Point mutations in a minibinder against a DUF4390 domain-containing protein

The target is a DUF4390 domain-containing protein from Betaproteobacteria.

Target sequence: MGLFLCSSIFAADNNLTIKNAEINSQFEAYFLNADFDLSFSEDLDEAIRKGIPINFIVEFELKKPRKYWFDEEVAKKSKEILLSYHALSRQFTLTESDNRLIAFDNLTQAKNELKKIKNWRIFDKSQIDDTDKYLAYLQVKLDQTKLPKQLQVDITTNQEWQLTSKQFQWMFVNKK

Starting binder sequence: SSLDRLIRALEEYAAEKLSRKNAVPPDSPEGALERQYLALQYAGIKDLIKKLMRKRARRRRQQ

This is the structural model for those sequences.
């Protein structure tokens, strides 16, 4: 009775969690880097391997808090990432909304790339005041509205296709 | 059930792929390749449906 491995009975669940996010400046612009934890349920994993295309949307917002009014939206940016399997080439691809495409021999490699946002230009220095503090928000989710139309029925009740991170929130302070 | 609805949705998706394949003329290299691509997509969806049907059968026996 001394070995305790009861957690091993959990089925693999969909998980998408933002681990960290940071904003760095280069020249006239600010860039986002972030890391996620990502796992697919067995059903979602199999669906992808069988050719069901999955679209992810990355949403960033920058807001300036106002004491007596609604927060000011300073910047809002999104990008889409299509994960698909191509049976003729037997490759998984990530296609970003700017038409950047990366191919992988297996799903694990594609997931490892999907877990990272690298140097994503999110706003310009002209959009902020150097002396102000801002609230930054990041979220990543499976975009169920981009599934094949036949699969969009009852999205709100279909937990097997739900993959959404909690909104990751932090204070952005321009260090200059 | 939600599994029943998913299986029906995938059957409709598979049927669309087959219909599109049958509508592509096979008498050019481009058409033949497109038909092959659609056929592979159809086969993949059918395999997924088979897996989900086995899952549904297991759940029904456990009730």

Every structure and binding outcome described here comes from computational prediction, and none has been measured.

Design 1. With L10W, the binder is expected to bind much less tightly. In the template, the best design so far, L10 on the binder's first helix rests against target L151. With tryptophan there, the complex can no longer be modelled with confidence. The large indole ring probably does not fit the space that leucine fills, and the mutation is dropped.

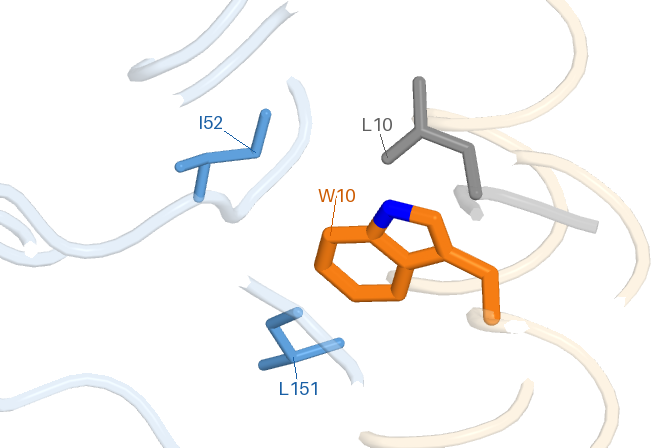
L10W beside target I52 and L151, with the old side chain in gray, the new one in orange and target residues in blue. Throughout, dashed lines are the polar contacts of just the one model drawn; some don't hold up in repeat predictions, and the text doesn't count them.

Design 2. Q36L in the binder is expected to lower affinity for the target. Position 36, on the second helix, packs against target L88 as either glutamine or leucine, while binder R5 loses its packing and salt bridge with target D154. A leucine pair looks chemically reasonable, so the local contact does not explain the decline. The distant loss may reflect a small shift of the whole binder. Q36 stays.

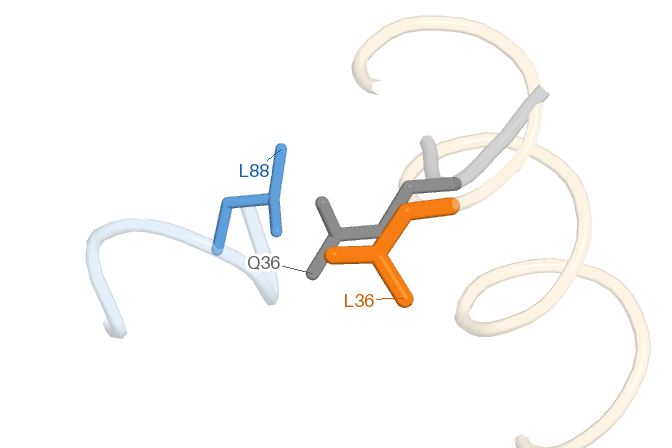
Q36L shown with target L88.

Design 3. L48I leaves the binder a far weaker partner in the prediction. L48, on the second helix, sits among target E46, A47, K50 and I52, and the isoleucine variant has no reliable placement on the target. The two side chains have the same size and similar hydrophobicity, but isoleucine branches closer to the backbone. This site therefore appears to depend on the shape of leucine, which is retained.

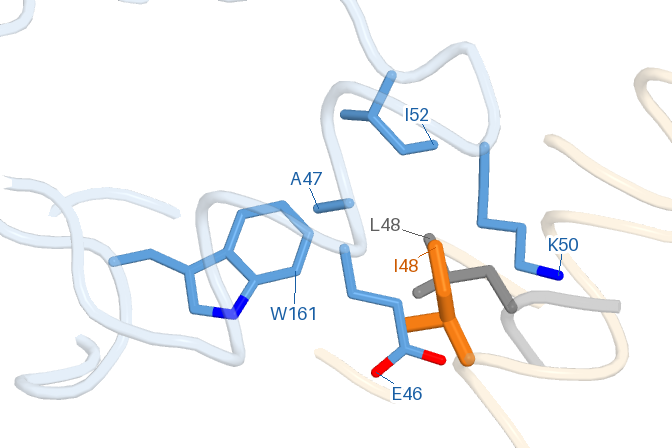
L48I among target E46, A47, K50, I52 and W161.

Design 4. Predicted affinity with L40D shows a large decline from the template. Binder L40, on the second helix, covers the target loop residues A87 and L88. With aspartate, no trustworthy bound arrangement emerges. A short, charged side chain would give up that hydrophobic packing and be costly to strip of water against a nonpolar surface, which plausibly accounts for the result. The template keeps L40.

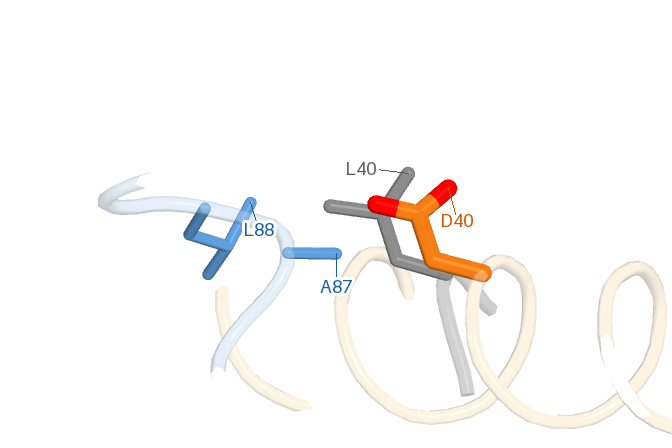
L40D next to target A87 and L88.

Design 5. Modelled binding to the target, given E16Y, drops. E16, on the binder's first helix, forms a hydrogen bond with target Q150, whereas tyrosine only packs against it. Binder Y13 gains contact with target L151, and binder L33 with target L88. However, binder A9 and L10 both lose target L151, and the salt bridge from binder R5 to target D154 breaks. The ring seems to reseat the helix, with new packing that fails to make up for the lost interactions. The mutation is not kept.

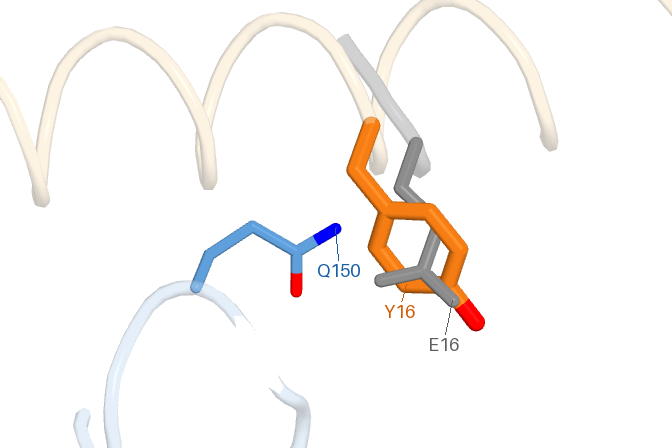
E16Y shown with target Q150.

Design 6. Here L10V lowers predicted binding. Valine makes no consistent contact with the target, whereas leucine reaches target L151. Binder Y13 picks up target P53, and binder R5 stops packing against target D154. Taken with L10W, this suggests that position 10 needs a side chain of intermediate size, long enough to reach its partner without crowding it. L10 remains.

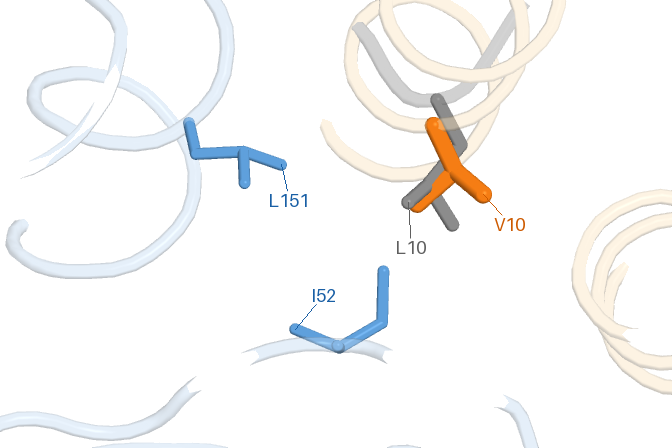
L10V beside target I52 and L151.

Design 7. With Q36W, the binder is expected to bind far less tightly. Although larger, tryptophan only grazes target L88, against which glutamine packs. Both hydrophobic replacements at this position fare worse than the original, so the slender, flexible, polar glutamine may simply be easier to accommodate beside this loop. It is again retained.

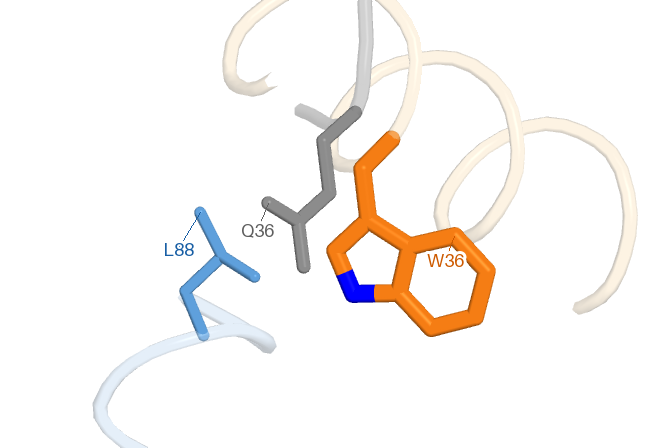
Q36W shown with target L88.

Design 8. A9Y in the binder is expected to lower affinity for the target sharply. The methyl group of A9, on the first helix, lies against target L151, and the tyrosine variant yields only an uncertain complex. Where a residue as small as alanine already touches the target, there is probably little room for an aromatic ring. The mutation is discarded.

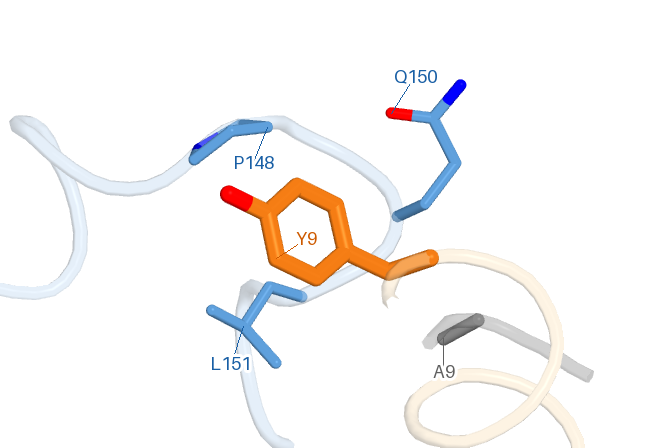
A9Y near target P148, Q150 and L151.

Design 9. R5K leaves the binder about equally good in the prediction. R5, near the start of the first helix, packs against target D154 and forms a salt bridge with it, while lysine lies against target T157 instead. Binder K51 also loses its salt bridge with target E42. Neither ion pair appears essential, which also means that the loss of the R5 bridge is unlikely by itself to explain designs 2 and 5. With no clear gain, the template keeps R5.

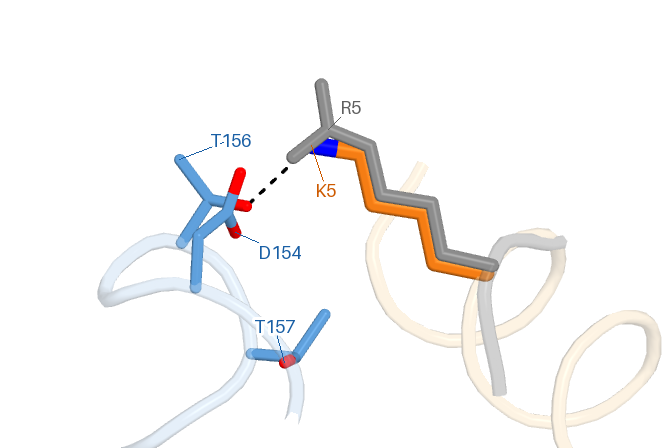
R5K with target D154, T156 and T157.

Design 10. Predicted affinity with A9G shows no real departure from the template. Glycine gives up the packing of alanine on target L151 and only brushes that residue and target Q150. Together with A9Y, this implies that staying small matters more at position 9 than the contact made by the methyl group. A9 is left in place.

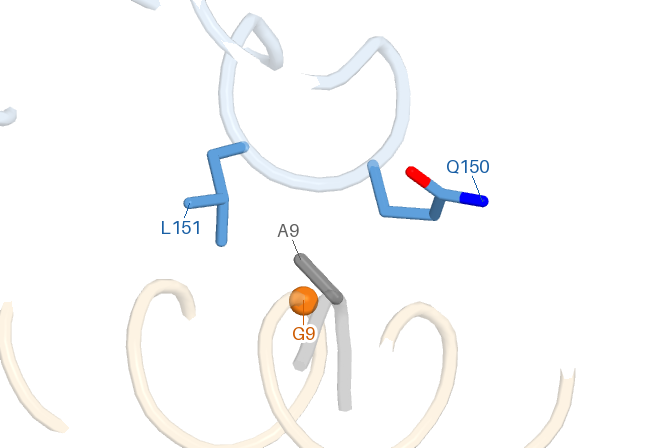
A9G beside target Q150 and L151.

Design 11. Computed binding to the target, given G44W, drops steeply. G44, on the binder's second helix, makes only marginal contact with target K50, and with tryptophan the binder finds no dependable position on the target. Glycine lies one helical turn from each of binder L40 and L48, on the same face. Its lack of a side chain probably lets the helix approach closely enough for both leucines to pack, so a sparse contact need not indicate space to fill. G44 stays.

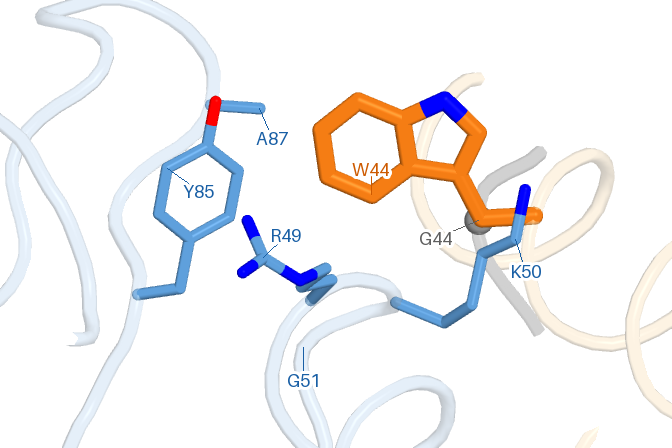
G44W with target R49, K50, G51, Y85 and A87.

Design 12. Here K51L raises predicted binding. K51, on the binder's second helix, packs against target E42 and E46 and forms salt bridges with them, while leucine keeps only the packing on E46. Binder A9 also loses contact with target L151, and binder D47 loses its salt bridge with target K50. The contacts alone do not explain the gain. One possibility is that exposed ion pairs contribute little in competition with water, and that an uncharged side chain lies more favorably along the aliphatic part of the glutamate. This design becomes the template.

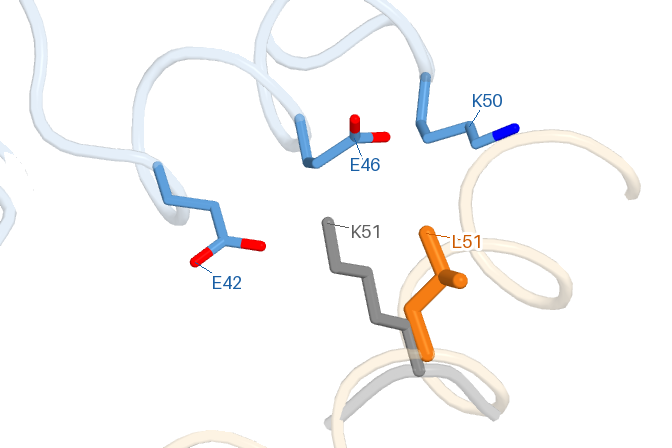
K51L near target E42, E46 and K50.

Design 13. With S2A, the binder is expected to bind about as tightly as the new template. Neither serine nor alanine at this position, at the tip of the first helix, has a lasting contact with the target. The salt bridge between binder R5 and target D154 disappears, again with no evident cost. S2A is not carried forward.

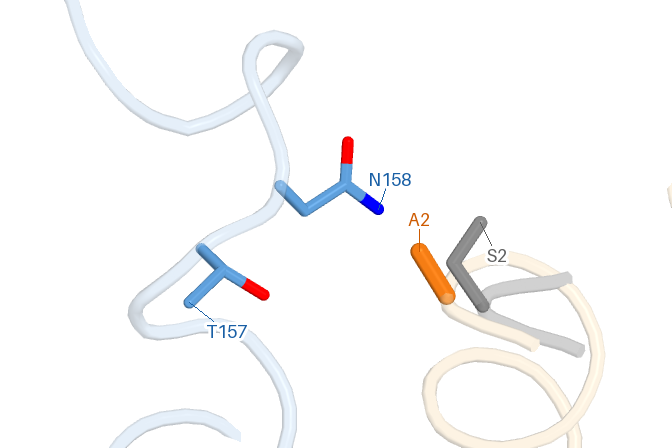
S2A shown with target T157 and N158.

Design 14. Y37L in the binder is expected to leave affinity for the target essentially intact. Tyrosine and leucine both pack against target L88 from the second helix. The hydrogen bond from Y37 to target H86, present in the starting design, is already absent in the template. Nonpolar contact with the loop thus seems sufficient here, without a need for the ring or hydroxyl group. The template retains Y37.

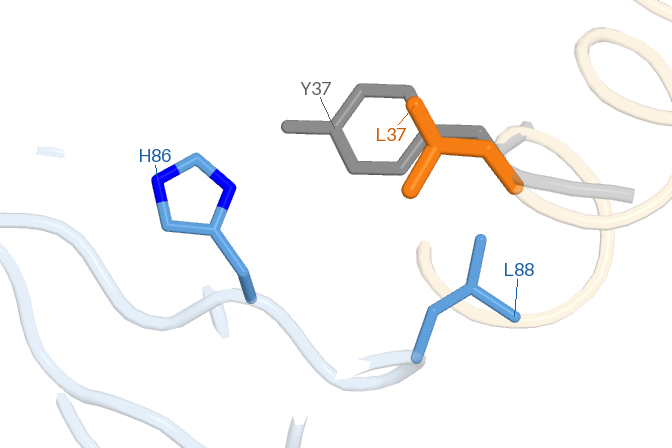
Y37L beside target H86 and L88.

Design 15. L51Y leaves the binder a stronger partner in the prediction. Where leucine touches only target E46, tyrosine packs against target E42, D43 and E46 and forms a hydrogen bond with D43. Binder K55 also gains packing on target D43. Tyrosine plausibly combines the uncharged packing surface offered by leucine with a polar tip suited to this acidic stretch of target helix. The design replaces the template.

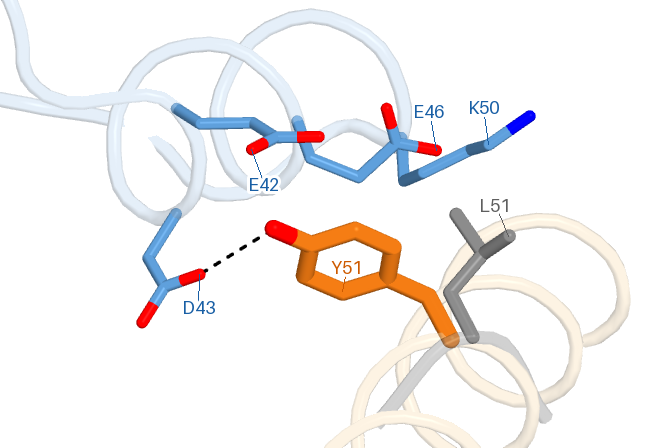
L51Y with target E42, D43, E46 and K50.

Design 16. Predicted affinity with L52F shows an improvement over the template. L52, on the binder's second helix, has no persistent contact with the target, whereas phenylalanine reaches target D43 and packs against it. The larger, flat side chain probably extends the contact surface next to binder Y51. The mutation is kept.

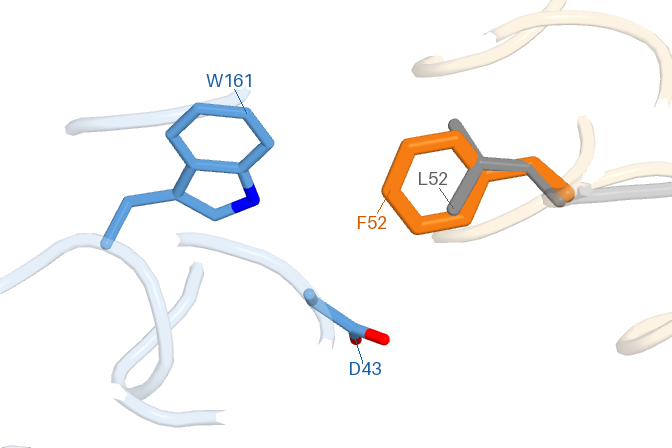
L52F near target D43 and W161.

The best design overall is design 16, which carries K51Y/L52F relative to the starting binder. It is predicted to bind far better than the start, and its interface is modelled with confidence.

Final binder sequence: SSLDRLIRALEEYAAEKLSRKNAVPPDSPEGALERQYLALQYAGIKDLIKYFMRKRARRRRQQ

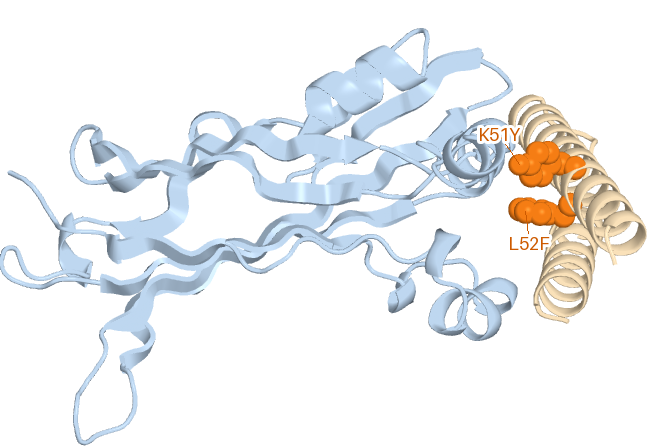
The whole final complex, with the target in pale blue, the binder in pale orange and the side chains of K51Y/L52F as orange spheres.

Against this target, the predictions favor a closely fitted hydrophobic core. Leucine is preferred at binder position 10 against target L151, at 40 against target A87 and L88, and at 48 among target E46, A47, K50 and I52. Binder position 9 is best kept small, and 44 as glycine. Binder L6 on target W161 and binder Y13 on target I52, P148 and Q150 also pack in the final model, although neither is varied here.

Around this core, the predictions favor a glutamate at binder position 16 to form a hydrogen bond with target Q150, and a glutamine at 36 beside target L88. Position 37 accepts tyrosine or leucine, 5 accepts arginine or lysine, and 2 accepts serine or alanine. The modelled gains come at the acidic target helix bearing D43 and E46, which favors tyrosine at binder position 51 and phenylalanine at 52, with binder K55 forming salt bridges to target D43 and E160. The changes to avoid, by these predictions, are bulky rings at binder positions 9, 10, 16, 36 and 44, leucine at 36, β-branched replacements at 10 and 48, and a negative charge at 40.